Engineer: How does a small helical protein grip a surface made mostly of loops, where aromatic and aliphatic side chains lie among charges and exposed backbone? That is the problem at this site on uromodulin from Cyprininae, and we have a 77-residue minibinder to work with.

The target sequence is: MRWLFLFSNTLILFFNDYLNDKTEAPSDDPCYSYTVLDDPWRATDYQNDSVLMCDRNVNWFGWYRLFIHGQSAQMPNTCIDKYKCGTHAPLWLNGGHPKVEDGVVTRGVCGHWQNNCCYFNTTPIRVKACPGNYYVYEFVRPSICALAYCMLGTSTPPIQLSHQRPIHLVM

The starting binder is: MLKLEDLDEDLQKKLKEFAKEKQEEYRNSEGYGDPESLKRAIQDHAFDLYVYAHQNGYDIENYDEFLEVFKAVYLDQ

Here is the predicted structure of the unmutated complex.
């Protein structure tokens, strides 16, 4: 056994580097480190004229994975009718989703208003396709209020039974 | 709560003129007298004016309060 105090700086450095490599590096892949966004009001079929959402009010930070009632979702890549997705001008993804091999891509975001699917051409976002058939998005604040990011899908939950008396099957 | 008088004076004038113009259009529209058509008209026009305001350097922090201001002026036409 060699004495480590014999000034083998090379040996000490190798040992420290070896230990650090085994234990210290966090994953920086957004496919495995994202914030869950589960807002059913963002669904492409949702409209509530009394409550219109504004994604400029959200403090967007980092990467997001989209869900509707716990079901994996993605942005629509086609134009959405005004007042859907819980807002005035729904934001949809222009240019389609990437493939896994494309890595992180930048995509335009369009907002539909006045029969123009890209009436708003807001700040582009980053998108990544993940193994397991889902996407992650790095959202940014839209330029004005009355815009919200859409989720392709339906806003209603899976069937839920309320408190009811048993119903006899004889009709 | 935001009032019409709290807006920039030029924006107040634009809002009144726009509300009058759009109320005249609504009264001549196929949807005149339908409550849902009226609600939709107010929402569409309030948003159009909100966009105009921001494009012209007026900063409106609370859209819902702005909508209520526009609605009050529009219905008074």
């Amino acid at each position: 056994m060699r004495w480590l105090f014999l000034f083998s700086n090379t040996l000490i450095l190798f040992f420290n580097d070896y230990l650090n490599d085994k234990t210290e590096a966090p994953s920086d892949d957004p496919c495995y480190s994202y914030t869950v966004l589960d807002d059913p009001w963002r669904a492409t079929d949702y409209q509530n004229d009394s409550v219109l959402m504004c994604d400029r009010n959200v403090n967007w930070f980092g990467w997001y994975r989209l869900f509707i009632h716990g079901q994996s979702a993605q942005m629509p890549n086609t134009c959405i009718d005004k007042y859907k997705c819980g807002t005035h001008a729904p934001l949809w993804l222009n240019g389609g989703h990437p493939k896994v091999e494309d890595g992180v891509v930048t995509r335009g975001v369009c907002g539909h208003w006045q029969n123009n699917c890209c009436y708003f051409n807001t700040t582009p976002i980053r998108v990544k396709a993940c193994p397991g058939n889902y996407y992650v998005y790095e959202f940014v604040r839209p330029s004005i209020c009355a815009l919200a990011y859409c989720m392709l899908g339906t806003s209603t939950p899976p069937i839920q039974l309320s408190h009811q008396r048993p119903i006899h099957l004889v009709m | 709560m935001l009032k019409l008088e709290d807006l920039d004076e030029d924006l107040q004038k634009k809002l009144k003129e726009f509300a009058k113009e759009k109320q005249e259009e609504y009264r001549n529209s196929e949807g005149y007298g339908d409550p849902e058509s009226l609600k939709r008209a107010i929402q569409d026009h309030a948003f159009d004016l909100y966009v105009y305001a921001h494009q012209n350097g007026y900063d409106i922090e609370n859209y819902d309060e702005f909508l209520e201001v526009f609605k009050a002026v529009y219905l008074d036409q």

Analyst: The binder meets the site mainly through its second helix, with a contribution from the third. All structures and binding changes here are computed, reflecting how a prediction model rates each variant's interface, and none is measured. Each variant is compared with the incumbent, the best design so far.

Engineer: Start with K39N/R40Q on the second helix. Binder K39 only grazes target D49 and S50, while R40 forms a salt bridge with D49 and rests against target Y83.

Analyst: The pair is predicted to be neutral, so the starting design stays. N39 brushes D49, and Q40 keeps the Y83 contact but loses the salt bridge. That charge pair seems dispensable here, perhaps because water competes for it.

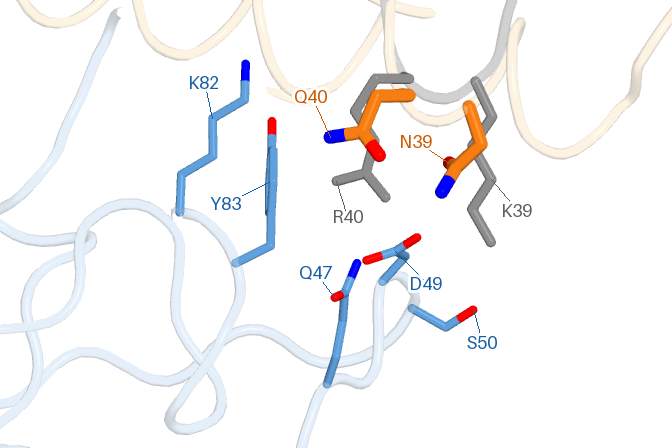
Binder edits K39N/R40Q near target D49, S50 and Y83, with old side chains in gray, new ones in orange and target residues in blue. Only one of the repeated predictions is pictured each time, with dashes for its possible hydrogen bonds; the discussion ignores those that don't recur across predictions.

Engineer: What about Y50K/V51G? Binder Y50 lies against target I144 and C145 and hydrogen-bonds to the C145 backbone, and V51 touches target F120.

Analyst: This variant is predicted to bind worse, and it has no reliable placement on the target, so its contacts can't be read. Lysine brings charge to a nonpolar patch, while glycine removes a side chain and tends to loosen helices. Either could be responsible.

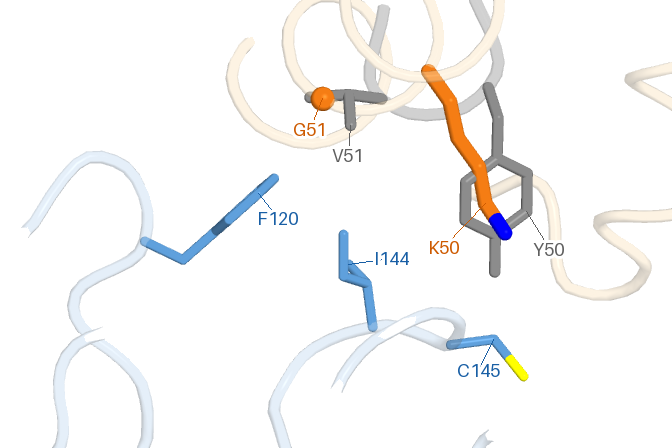
Y50K/V51G beside target F120, I144 and C145.

Engineer: Consider F47R/V51A. F47, on the same helix, nestles among target H88, W113, F120, I144 and A146, with V51 alongside on F120.

Analyst: The calculation disfavors it and leaves the binding mode uncertain. Burying arginine among largely nonpolar groups would be costly without an acidic partner, and alanine offers F120 less surface than valine.

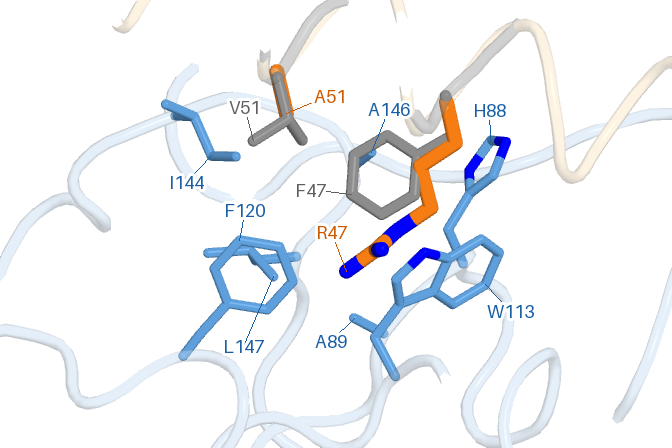
F47R/V51A overlaid on the incumbent's pose, near target H88, W113, F120 and I144.

Engineer: And R40T/Q43H/F47N? R40 pairs with target D49, Q43 hydrogen-bonds to that residue's backbone, and both lean on target Y83. F47 occupies the pocket by target W113.

Analyst: Worse binding is predicted, with no dependable pose. Asparagine is probably too small and polar to stand in for the phenyl ring, though the other edits may contribute.

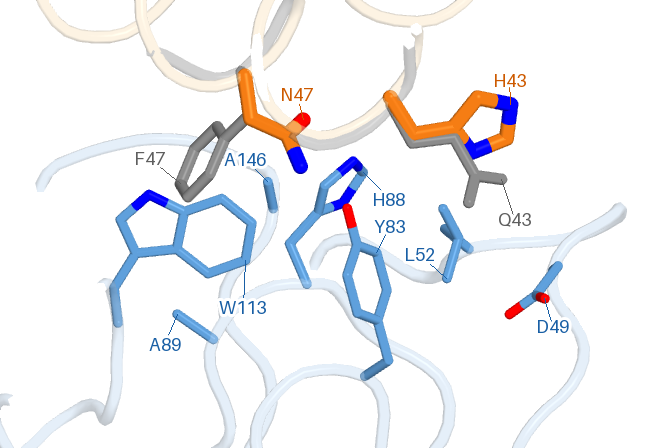
F47N and Q43H overlaid on the incumbent's pose, with target D49, Y83, H88 and W113.

Engineer: Take Q43Y/D48R/Y50I. Q43 meets target D49 and Y83, D48 hydrogen-bonds to target W113 and Q114, and Y50 covers target I144 and C145.

Analyst: These edits are predicted to be deleterious, and the complex is poorly defined. Arginine cannot accept hydrogen bonds as aspartate does, isoleucine lacks tyrosine's hydroxyl, and position 43 gains bulk. Their effects can't be separated.

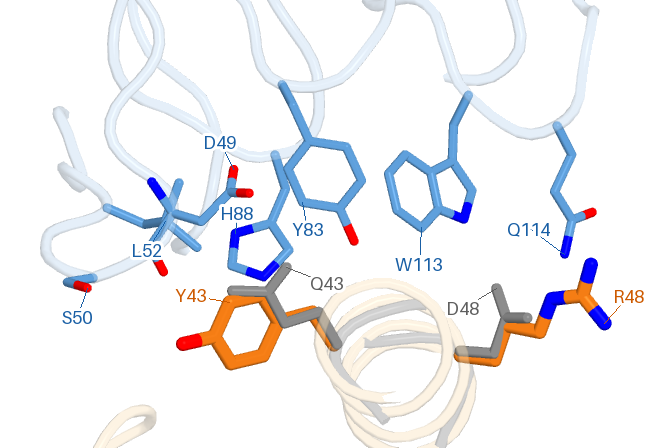
Q43Y and D48R overlaid on the incumbent's pose, near target D49, Y83, W113 and Q114.

Engineer: How does K39L/D48E/Y50L fare? K39 skims target D49 and S50, D48 bonds to target W113 and Q114, and Y50 to the target's C145 backbone.

Analyst: It is disfavored by the calculation, which finds no convincing arrangement. Glutamate keeps the charge but reaches farther, possibly spoiling the hydrogen-bond geometry. Losing the tyrosine could equally explain it.

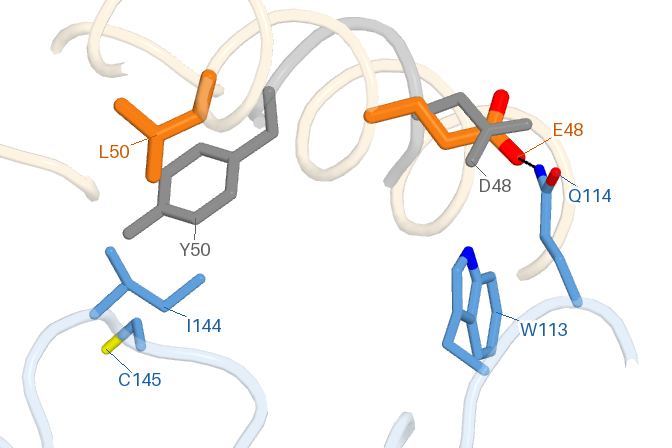
D48E and Y50L with target W113, Q114, I144 and C145.

Engineer: Now F47L/D48S/Y50H. That changes the ring among target H88, W113 and F120, the acid bonded to target W113 and Q114, and the tyrosine on target I144 and C145.

Analyst: Predicted binding is worse, and the binder's position is unresolved. Each replacement keeps some of the original character but is smaller, so together they may fall short of their partners.

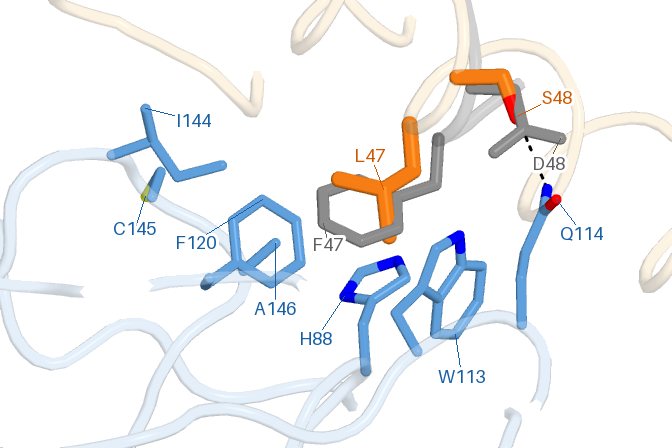
F47L and D48S among target H88, W113, Q114 and F120.

Engineer: What happens with Y50I/Y63Q? Y50 contacts target I144 and C145. Y63, on the third helix, sits against target H88 and hydrogen-bonds to it.

Analyst: The prediction is for weaker binding, without a trustworthy pose. Glutamine can form hydrogen bonds and isoleucine is hydrophobic, but neither combines a broad ring with a polar tip, which these sites may prefer.

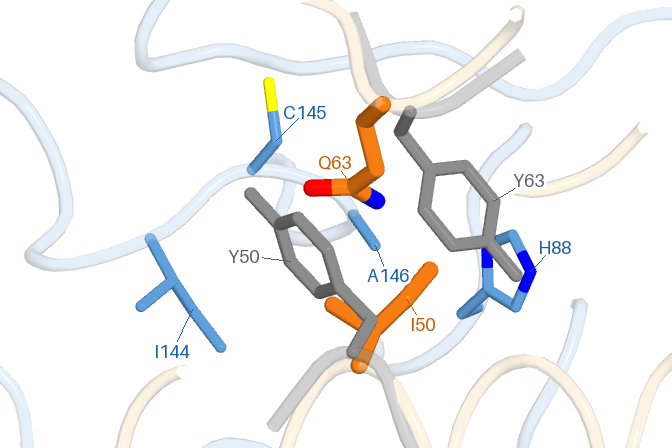
Y50I/Y63Q overlaid on the incumbent's pose, beside target H88, I144 and C145.

Engineer: Suppose we make R40M/D44F/Y50W. R40 pairs with target D49, and Y50 lies on target I144 and C145. D44, also on the second helix, forms a salt bridge with target K82 and both touches and hydrogen-bonds to target Y83.

Analyst: That combination is predicted to be deleterious, and no clear pose emerges. The added hydrophobic surface comes at the expense of both salt bridges, and tryptophan may not fit where tyrosine does.

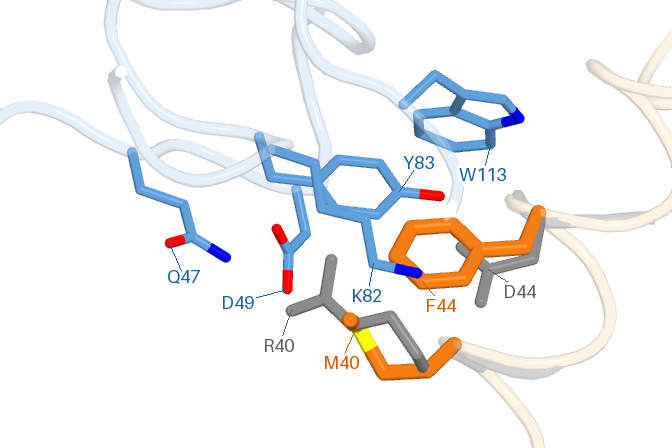
R40M and D44F overlaid on the incumbent's pose, with target D49, K82 and Y83.

Engineer: And F47R/V51I? F47 is surrounded by target H88, W113, F120, I144 and A146, and V51 touches F120.

Analyst: It is predicted to bind worse, with uncertain placement. Arginine at 47 is now disfavored alongside both a smaller and a larger residue at 51. That casts suspicion on the buried charge and says little about isoleucine.

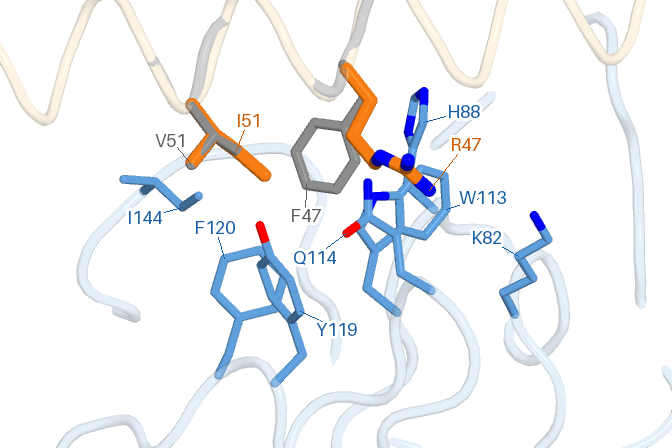
F47R/V51I overlaid on the incumbent's pose, near target H88, W113, Y119 and F120.

Engineer: What of R40P/D48F/Y50L? The old side chains reach target D49 and Y83, W113 and Q114, and I144 and C145, respectively.

Analyst: The calculation disfavors this variant and cannot place it with confidence. Proline may distort the helix, and neither phenylalanine nor leucine can make side-chain hydrogen bonds. The starting design remains the incumbent.

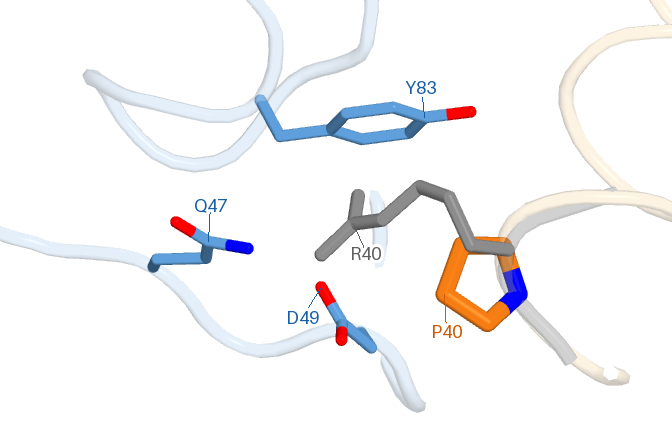
R40P overlaid on the incumbent's pose, beside target Q47, D49 and Y83.

Engineer: Consider F47Y/L67R. F47 sits in the pocket lined by target H88, W113, F120, I144 and A146. L67, on the third helix, has no consistent contact with the target.

Analyst: This variant is predicted to bind far better, and both edits carry forward. Y47 keeps the pocket contacts except I144 and adds hydrogen bonds to the backbone of target C145 and A146. R67 still has no regular partner on the target. The new bonds are a tempting explanation, but the arginine could act indirectly, and this pair doesn't separate the two.

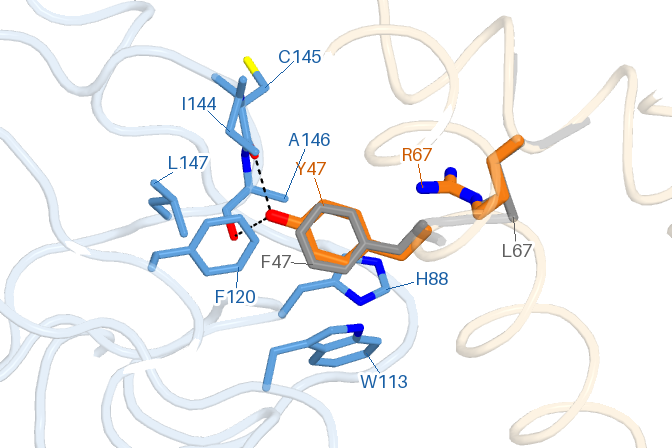
F47Y/L67R with target H88, W113, F120, C145 and A146.

Engineer: From that incumbent, what does Y50M/Y63F do? Y50 contacts target I144 and bonds to the C145 backbone. Y63 bonds to target H88 and now also touches A146.

Analyst: It is strongly disfavored by the calculation, and the pose becomes unreliable. Both positions stay hydrophobic but lose their hydroxyls, which suggests that a hydrogen bond, or the ring at 50, matters.

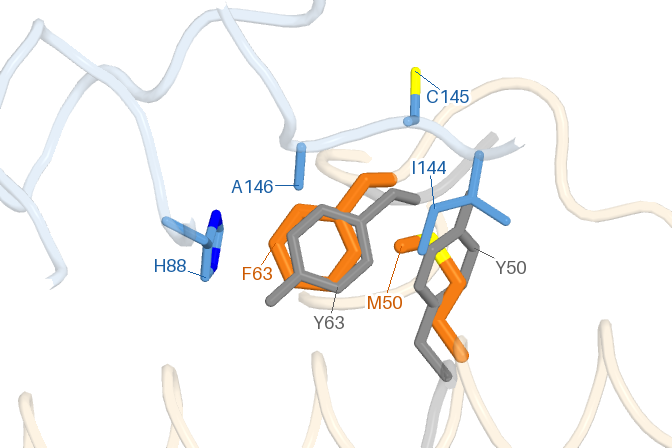
Y50M/Y63F near target H88, I144, C145 and A146.

Engineer: How about K39L/Y47F? In this incumbent K39 lies against target D49 and hydrogen-bonds to target S50, and Y47 bonds to the backbone of target C145 and A146.

Analyst: The predicted effect is neutral, so the incumbent stands. L39 has no lasting target contact, and F47 regains I144 while giving up the backbone bonds. The hydroxyl therefore looks optional. This points toward R67 as a source of the earlier gain, although its contacts offer no explanation.

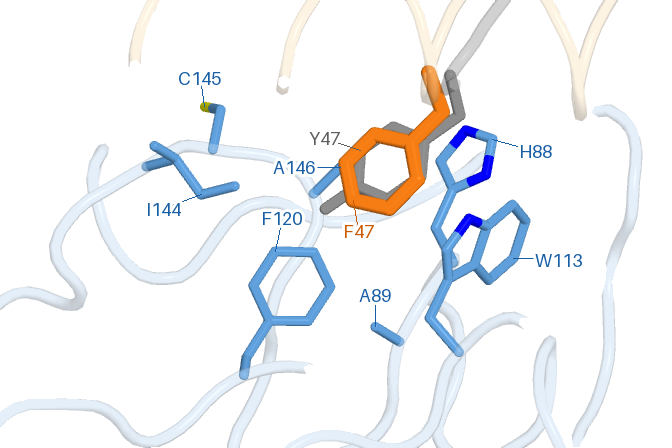
Y47F among target H88, W113, F120, C145 and A146.

Engineer: Take K39L/V51I. K39 again meets target D49 and S50, and V51 touches only target F120.

Analyst: The calculation favors it, making it the new incumbent. L39 merely brushes D49, while I51 reaches target Y119 as well as F120. The extra carbon plausibly fills space against those rings, though the edits aren't isolated.

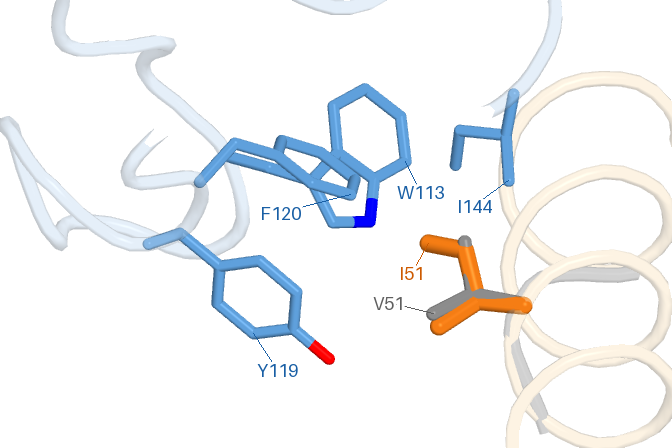
V51I beside target W113, Y119, F120 and I144.

Engineer: And L39K/I51L? L39 has that glancing contact with target D49, and I51 rests on target Y119 and F120.

Analyst: Much worse binding is predicted. K39 grazes D49 and S50, and L51 touches Y119, F120 and I144. Binder Y47 gains packing against target C145, but binder Q43 loses target Y83 and binder Y63 loses target A146. Since the previous incumbent also has K39, leucine is the likelier cause. Its different branching may shift the binder, so reaching another residue need not mean a better fit.

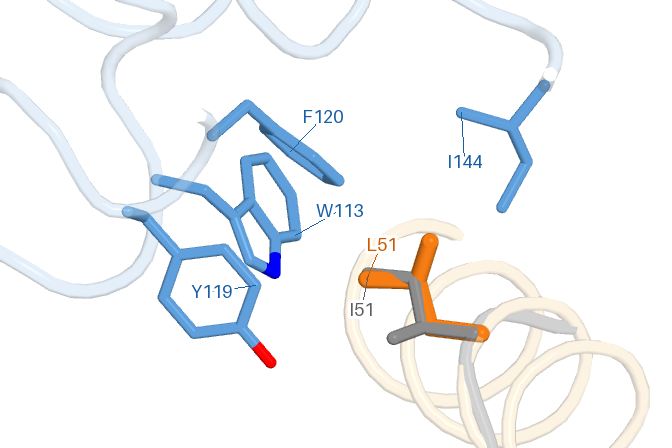
I51L with target W113, Y119, F120 and I144.

Engineer: What about L39K/Q43L/Y47F? L39 skims target D49, Q43 bonds to the D49 backbone and leans on target Y83, and Y47 bonds to the backbone of target C145 and A146.

Analyst: These edits are predicted to be beneficial, and all carry forward. K39 lies against D49, and F47 again trades the backbone bonds for I144. L43 gives up a hydrogen bond but fits against D49, Y83 and target H88. Exchanging the same residues at 39 and 47 together made little difference earlier, so nonpolar packing at 43 is a reasonable, if unproven, explanation.

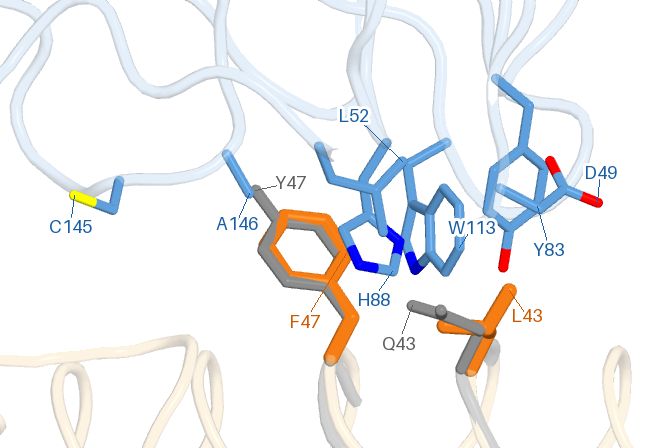
Q43L and Y47F near target D49, Y83, H88 and W113.

Engineer: Now D44F/I51W. D44 pairs with target K82 and hydrogen-bonds to target Y83, while I51 sits against target Y119 and F120.

Analyst: This one is predicted to bind far worse, with no credible pose, and the incumbent stays. Phenylalanine would leave K82 without its acidic partner, and tryptophan may be too bulky for position 51.

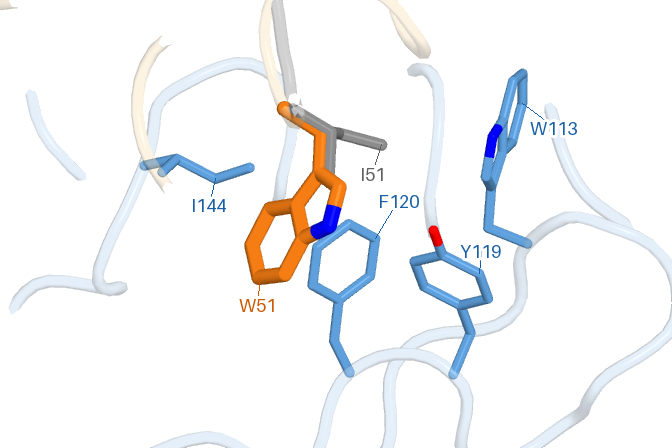
I51W overlaid on the incumbent's pose, beside target W113, Y119, F120 and I144.

Engineer: Which design is best overall?

Analyst: The incumbent, which differs from the start by Q43L/V51I/L67R. It is predicted to bind far better than the starting design, and its interface is modelled with confidence.

Its sequence is: MLKLEDLDEDLQKKLKEFAKEKQEEYRNSEGYGDPESLKRAILDHAFDLYIYAHQNGYDIENYDEFREVFKAVYLDQ

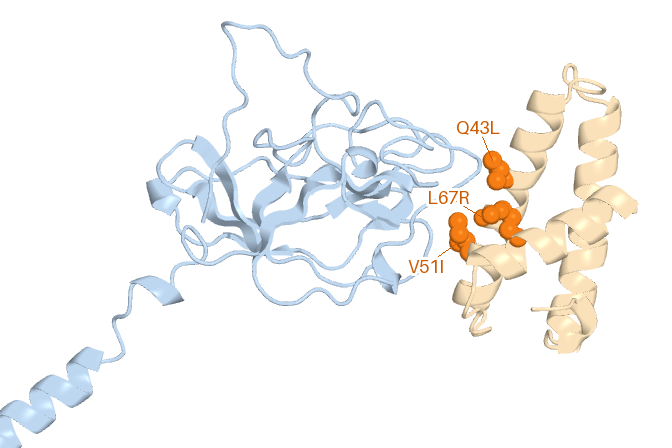
The whole final complex, with the target in pale blue, the binder in pale orange and side chains that differ from the start as orange spheres.

Engineer: So what does this target want from a binder?

Analyst: The predictions favor closely fitted nonpolar side chains along the second helix. Binder position 47 suits phenylalanine or tyrosine, in the pocket formed by target H88, W113, F120 and A146. Isoleucine suits 51, against target Y119 and F120, and leucine suits 43, against target D49, Y83 and H88.

Around that core, they favor keeping binder D44 for target K82 and Y83, D48 for target W113 and Q114, Y50 for target I144 and C145, and Y63 for target H88. Every variant replacing one of these is disfavored, though none changes it alone. Binder positions 39 and 40 appear more tolerant, and R67 is worth retaining despite its unexplained role.

The calculations argue against arginine or small side chains at 47, leucine or tryptophan at 51, and trading the acids or tyrosines around the core for purely hydrophobic residues.